# Side chains at the interface of a minibinder and a MerR family regulator

The target is a MerR family transcriptional regulator from Pseudomonadota.

Target sequence: MRIQEAARHLGVSARVLRHYEAAGLIEPQRISNGYRSYSAAEIERAAWVRDLIASGFSTRELRNLLRALEGGRRGARVNCSAVMQQKLDQIDRAIAVLRKRRRALSRRLTEPDRGRSNT

Starting binder sequence: SDPEAIAEFRRDVEELIREYRRSGGKESPASYLHVFLDLRRDLRAKSGSEEARAEFWRAFRELLRALAQ

The two are predicted to dock like this:
């Protein structure tokens, strides 16, 4: 599968796929004329990357996950679980902040000066 | 063989996901990730094919969706 077909299949732009490659997140093959070729495994890996970026992972966090998956037995097990838990905690904290901001705005909309004039 | 190893891996991951769902999400995702990585190791010992690699990434996505609810 060439880059434009791969991008269409994944629902991303070709620029996004090149970004994933440049960040070390995917490794498409180069065929004899220098064009990128995406195997079934690379398509599924790119879908994995896309889904995690949409969930709030940075490219650096994903490189750390990939390194843990490739880096040997103990590294893969410990680091993958820890990275996932840390990301969930980070997302939960961000949700809490946004909820607090929403509540504060709602109060300002319903309390326009602690009251009306004495009339 | 490769097809049999891939099919066994897929069934084992599907069962792992069903077990997590039956737990109601009360158990640690970390324990399920550890089991999944053990299943990957068993698959890699039986097959290094392109199809096995593709199945690993596909199954990982399914597991992560289940763990996130």
């Amino acid at each position: 599968m060439r880059i434009q077909e791969a991008a269409r299949h994944l629902g991303v732009s070709a620029r996004v796929l090149r970004h994933y490659e440049a960040a070390g997140l995917i490794e498409p093959q180069r065929i004899s004329n220098g064009y990128r070729s995406y195997s079934a495994a690379e398509i599924e890996r790119a879908a994995w990357v896309r889904d995690l970026i949409a969930s709030g992972f940075s490219t650096r966090e994903l490189r750390n996950l990939l390194r843990a998956l490739e880096g040997g037995r103990r590294g893969a097990r410990v680091n993958c679980s820890a990275v996932m838990q840390q990301k969930l905690d980070q997302i939960d904290r961000a949700i809490a902040v946004l909820r607090k901001r929403r509540r504060a705005l709602s109060r300002r909309l319903t309390e326009p000066d602690r009251g009306r004039s004495n009339t | 063989s490769d097809p049999e190893a891939i099919a066994e891996f897929r069934r084992d991951v599907e069962e792992l996901i069903r077990e997590y769902r039956r737990s109601g999400g009360k158990e640690s995702p970390a324990s399920y990730l550890h089991v999944f990585l053990d299943l990957r190791r068993d698959l890699r010992a039986k097959s290094g094919s392109e199809e096995a690699r593709a199945e690993f990434w596909r199954a990982f996505r399914e597991l992560l969706r289940a763990l996130a609810q």

All structures and binding changes here are computed rather than measured, and reflect how a structure prediction model rates each variant's interface.

## Binder position 50 and the target's S39 to A41

E50D, in helix 3 of the starting binder, makes the design far more likely to bind, by the model. The original glutamate sits where a target loop runs into a helix. It hydrogen-bonds to the target's S39 and to the backbone of A40 and A41, and packs against S39 and A41. Aspartate keeps all of this and also rests against A40, while elsewhere binder L33 loses contact with target M84.

Backbone NH groups at the start of a helix are good partners for a carboxylate, and the shorter side chain probably reaches them with less flexibility and a closer fit. This mutant becomes the template, meaning the best design so far, on which the next mutations are made.

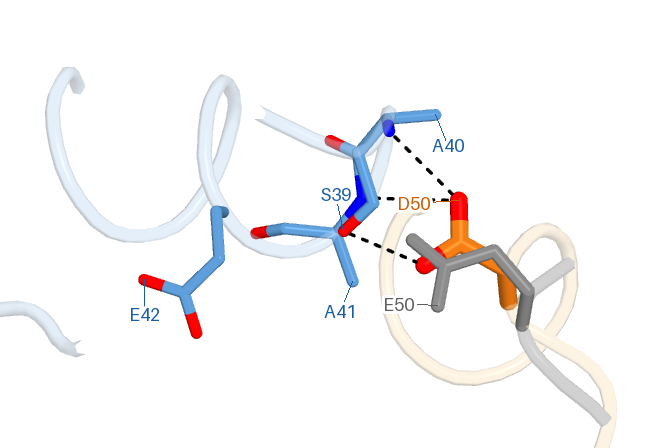
E50D beside target S39, A40 and A41, with the old side chain in gray, the new one in orange and target residues in blue. Throughout, dashed lines are the polar contacts of just the one model drawn; the text goes by what most predictions agree on, which may be fewer bonds.

## Binder position 41 in helix 2

R41N leaves the predicted chance of binding about where it was. In the template, binder R41 has no stable partner on the target, and the asparagine only grazes target G72 and R77. Some packing appears elsewhere, with binder L33, L37 and R58 meeting target M84, C80 and E44 respectively, but it brings no clear benefit. The template keeps its arginine.

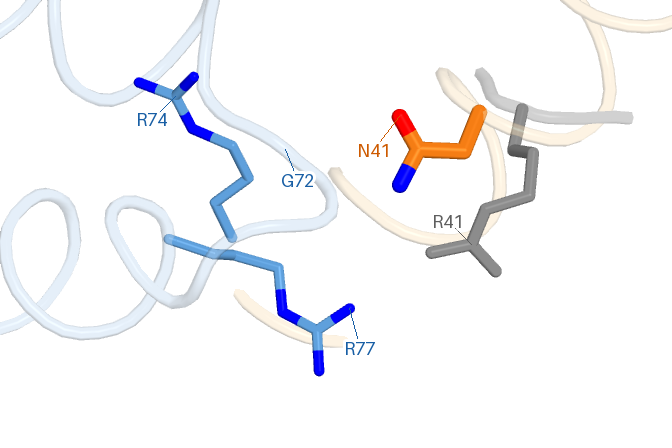
R41N with target G72, R74 and R77.

## Helix 3 and the target surface from S39 to L69

With W57H, the model finds the binder much less likely to bind. Binder W57 lies in helix 3 and spans a broad target patch formed by E44, R45, W48, L66 and L69. Histidine is smaller and more polar, so it probably cannot cover the hydrophobic part of that surface. The model cannot place this mutant reliably, which leaves its contacts unknown, and W57 stays.

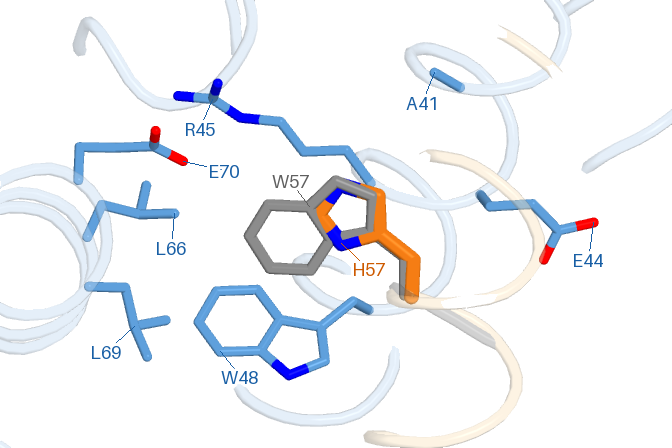
W57H laid onto the template's pose, among target E44, R45, W48, L66 and L69.

R61D makes binding far less likely in the prediction. One helical turn beyond W57, binder R61 forms salt bridges with target E44 and D51 and lies against A47 and W48, although the target's positive R50 is close by. The mutant has no dependable docked structure. The likely trouble is that aspartate puts a negative charge between acidic target residues and also lacks the long stem that provides the packing.

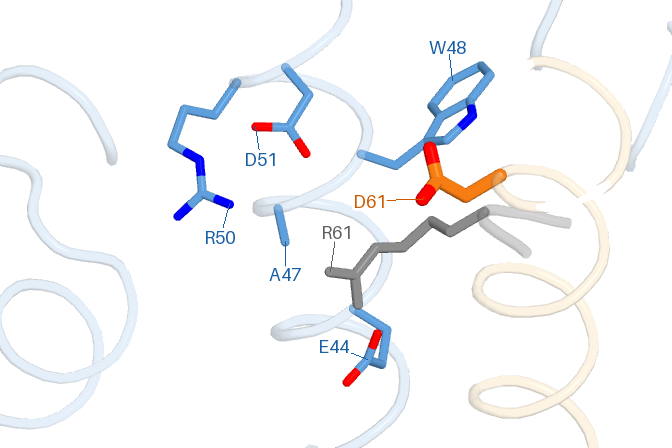
R61D with target E44, A47, W48, R50 and D51.

The W57E mutant is, by the model, much less likely to bind than the template. No trustworthy binding mode emerges to replace the tryptophan's contacts. Glutamate would bring a charge toward target L66 and L69 and sit near the already negative E44, which plausibly outweighs any attraction to target R45.

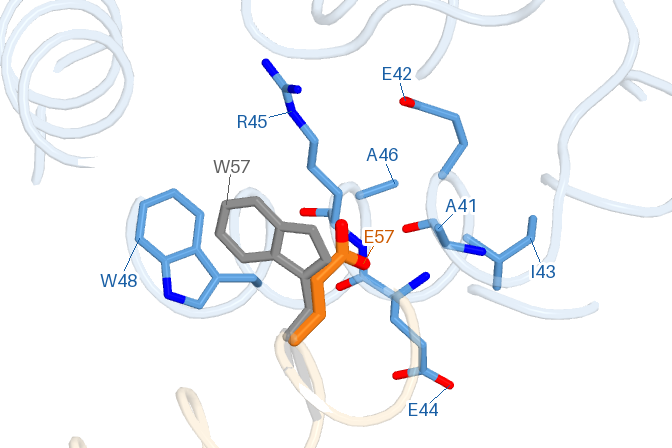
W57E overlaid on the template's pose, near target A41, E44, R45 and W48.

A54L sharply lowers the modelled likelihood of binding. Binder A54 sits against target A40 and A41, the same spot that binder D50 holds from a turn away. With leucine there, the model settles on no clear arrangement of the complex. An alanine at an interface can mark a place where the backbones come very close, and a bulkier residue here probably pushes them apart.

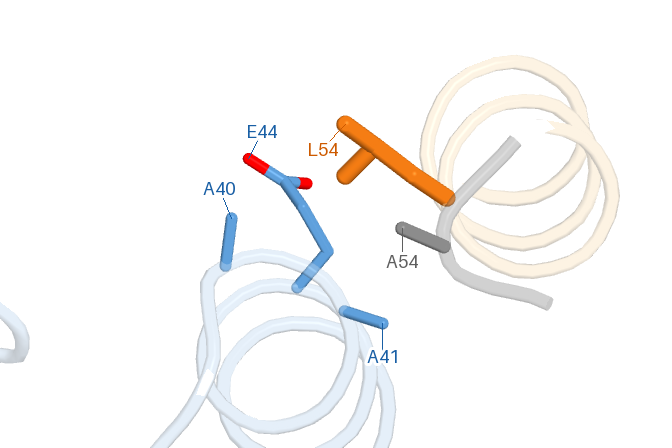
A54L next to target A40, A41 and E44.

For R58I, the prediction is a binder far less likely to bind. Binder R58 only brushes target E44 in the template, and the mutant's placement is uncertain, so the contacts do not explain a loss this large. The arginine may supply a useful positive charge near E44, or help keep helix 3 stable.

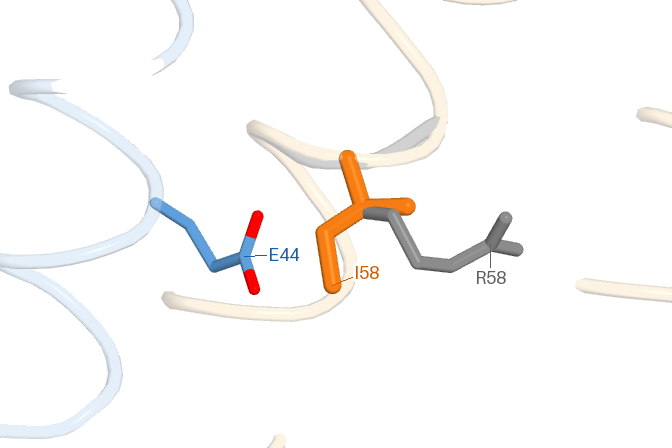
R58I superimposed on the template's pose, beside target E44.

W57F comes out of the model much less likely to bind. Phenylalanine keeps an aromatic, hydrophobic side chain facing target W48, L66 and L69, yet no convincing complex results. Aromatic character alone is apparently insufficient, and the patch seems to need the size and shape of tryptophan's fused rings.

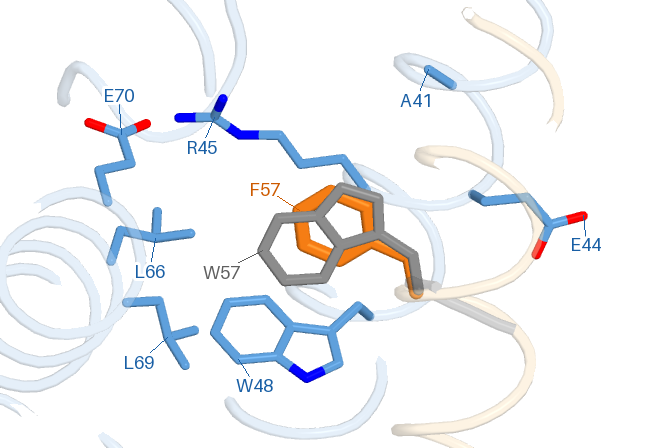
W57F among target E44, R45, W48, L66 and L69.

Mutating the aspartate with D50I cuts the predicted chance of binding severely. Isoleucine has no side-chain atoms that can take over the hydrogen bonds to target S39 and the backbone of A40 and A41. The model offers no firm pose, but a nonpolar group here would presumably cover those polar groups without satisfying them.

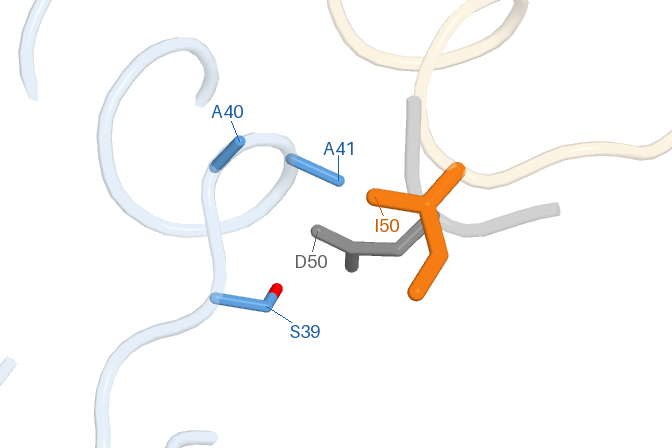
D50I at target S39, A40 and A41.

W57L leaves the design far less likely to bind, according to the model. Leucine is a good helix former and a natural partner for target L66 and L69, but the mutant cannot be docked with any certainty. It probably lacks the reach to meet those leucines and also cover target E44, R45 and W48, as tryptophan does.

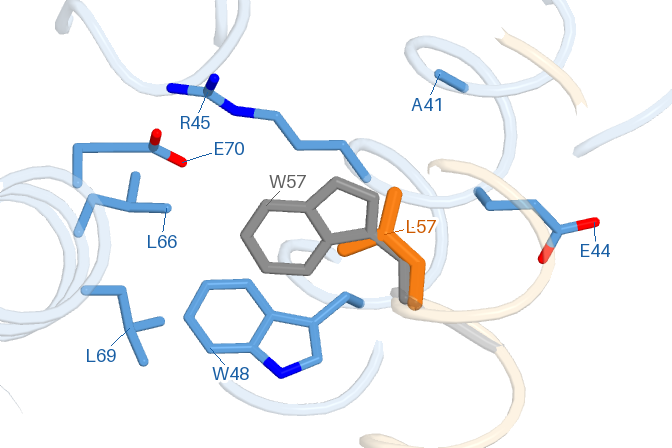
W57L placed on the template's pose, with target E44, R45, W48, L66 and L69.

With R58M, computed binding becomes much less likely. Methionine is long, flexible and comfortable in a helix, yet like isoleucine it yields no reliable complex. Both replacements remove the positive charge, which suggests that charge matters more here than shape. That remains an inference, since the light contact between binder R58 and target E44 says little by itself.

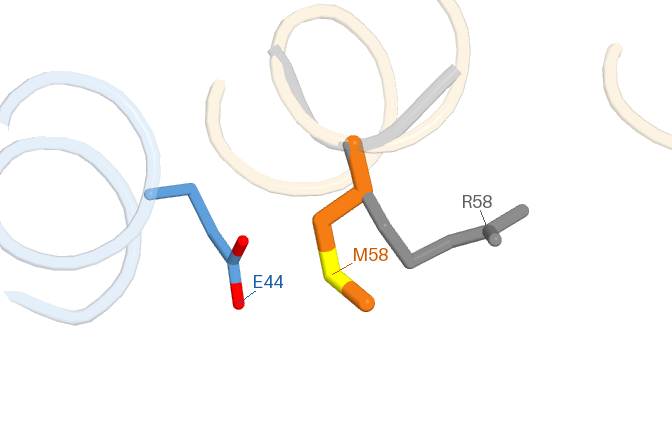
R58M laid over the template's pose, next to target E44.

The D50Y mutant is predicted to be far less likely to bind. Tyrosine can form hydrogen bonds, but its hydroxyl lies at the far end of a large ring, probably too far out to replace aspartate at target S39, A40 and A41. Its actual placement is unresolved. Taken with glutamate and isoleucine, it points to a preference for a short side chain with a negative charge.

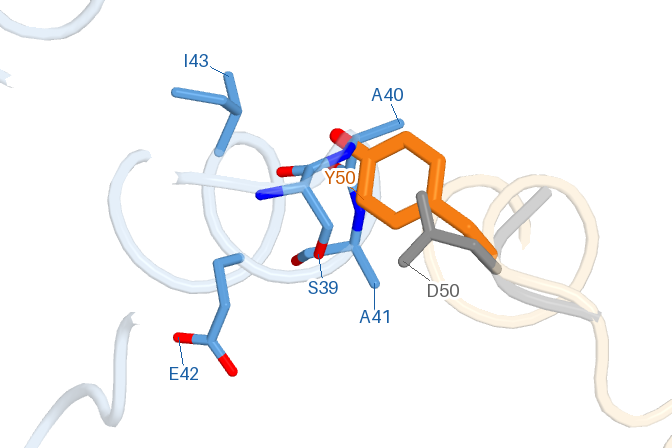
D50Y overlaid on the template's pose, alongside target S39 through I43.

R53P brings a steep fall in the model's likelihood of binding. Binder R53 rests against target A41, and the proline mutant has no well-defined position on the target. Proline lacks the backbone NH that a helix uses for hydrogen bonding, so it may distort the stretch that presents binder D50, A54 and W57. This result alone therefore does not show that the arginine side chain is needed.

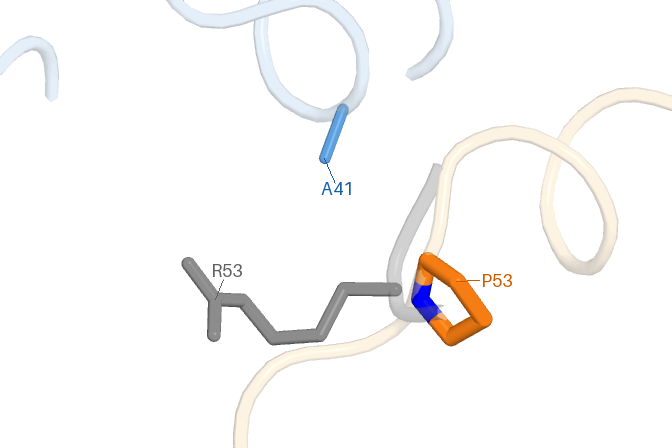
R53P beside target A41.

Under W57V, the design is much less likely to bind in the model's view. Valine is short and branches next to the backbone, so it would cover little of the target surface around W48 and L69, and it also suits helices poorly. No credible complex is predicted. The template still carries only E50D.

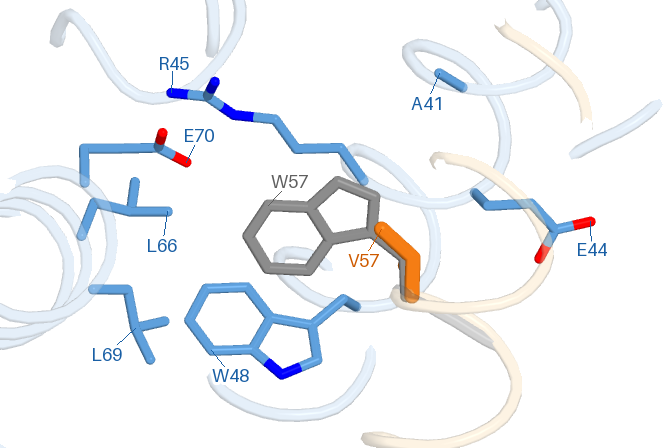
W57V superimposed on the template's pose, facing target E44, R45, W48, L66 and L69.

## Helix 2 and the target's G72 to C80

R41F makes the binder far more likely to bind, by the model. Where the arginine has no lasting contact, phenylalanine packs against target G72, R73 and A76, at the junction of a loop and a helix. Its neighbours in helix 2 gain contacts too: binder L37 meets target C80, and binder D38 forms a salt bridge and a backbone hydrogen bond with target R73.

Glycine and alanine leave room for a flat ring, and the stem of target R73 offers further nonpolar surface. Removing a positive charge near target R73 and R77 is unlikely to be the whole explanation, because R41N does that as well and changes little. The ring's packing is the more plausible cause. R41F joins E50D in the template.

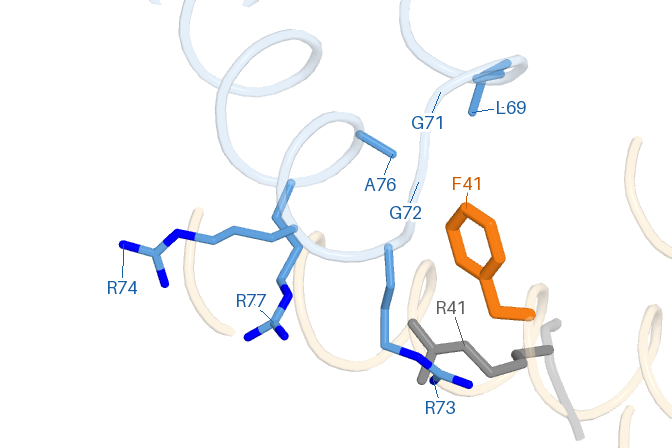
R41F with target G72, R73, A76 and R77.

## Helix 3 positions 57 and 53

W57V, made this time on the template containing F41, is far less likely to bind by the model's estimate. The tryptophan still lies across target E44, R45, W48, L66 and L69 in this template, and the valine mutant again finds no secure placement. The added contacts on helix 2 apparently cannot make up for losing that patch.

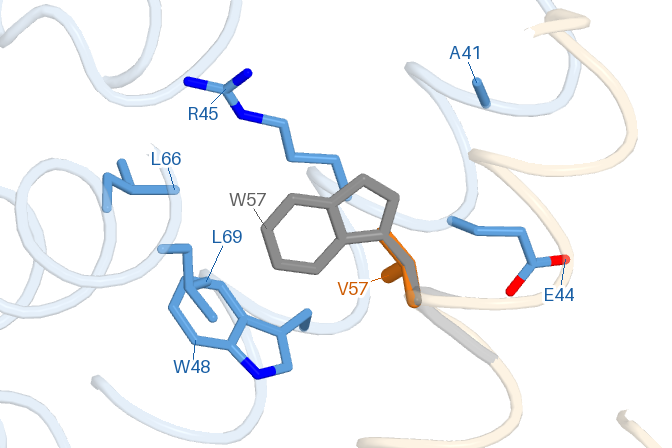
W57V laid onto the pose of the F41 template, among target E44, R45, W48, L66 and L69.

R53I gives a mutant that the model considers about as likely to bind as the template. Binder R53 only skims target A41 here, and isoleucine packs against it more fully without a clear gain. This tolerance suggests that proline's effect at the same position comes from the backbone, although the two mutations are made on different templates. R53I is not carried forward.

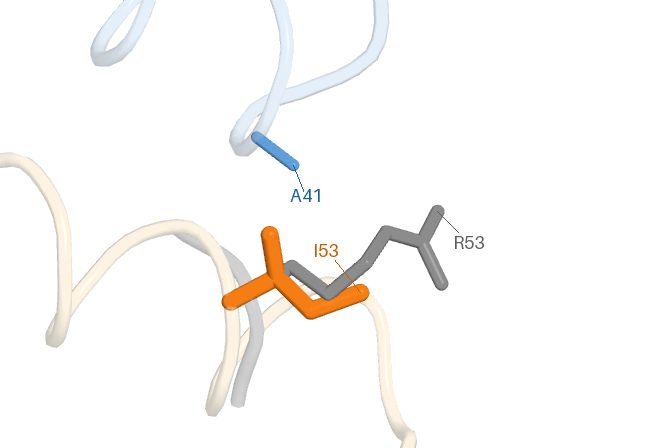
R53I next to target A41.

## The whole interface

The best design in the series combines E50D and R41F, and the model rates it far more likely to bind than the starting binder.

Final binder sequence: SDPEAIAEFRRDVEELIREYRRSGGKESPASYLHVFLDLRFDLRAKSGSDEARAEFWRAFRELLRALAQ

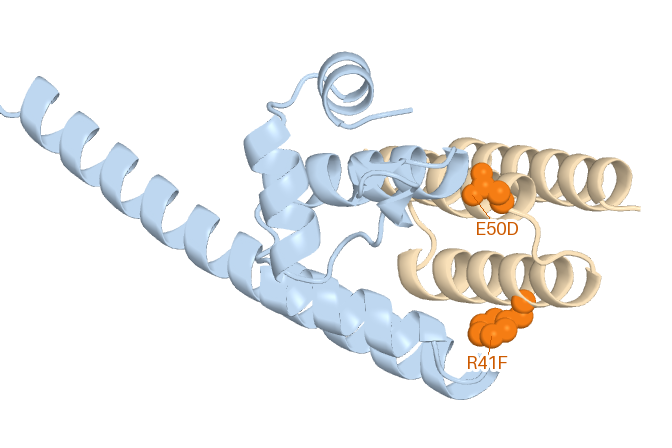
The final complex, with the target in pale blue, the binder in pale orange and the side chains changed by E50D and R41F as orange spheres.

The predictions favor a binder whose helix 3 carries a specific set of side chains. Position 50 does best with a short carboxylate for target S39 and the backbone of A40 and A41, and position 54 with a small residue. Position 57 calls for tryptophan across the target patch around W48, L66 and L69. Arginine is preferred at 61, where it pairs with target E44 and D51, and at 58, for less clear reasons. Binder F56, F60 and L64 add hydrophobic packing and R65 pairs with target D51, though no mutant tests these.

On helix 2, the predictions favor phenylalanine at 41, lying against target G72, R73 and A76. Around it, and also untested, binder D38 and D42 pair with target R73, L33 and L37 cover target C80, and H34 and R40 hydrogen-bond to target S81 and the L69 backbone respectively.

By the model, the things to avoid in the binder are a smaller side chain at 57, even an aromatic one, a hydrophobic or bulky residue at 50, extra bulk at 54, a nonpolar replacement at 58 and a negative charge at 61. Position 53 accepts either arginine or isoleucine, but proline is best kept out of it.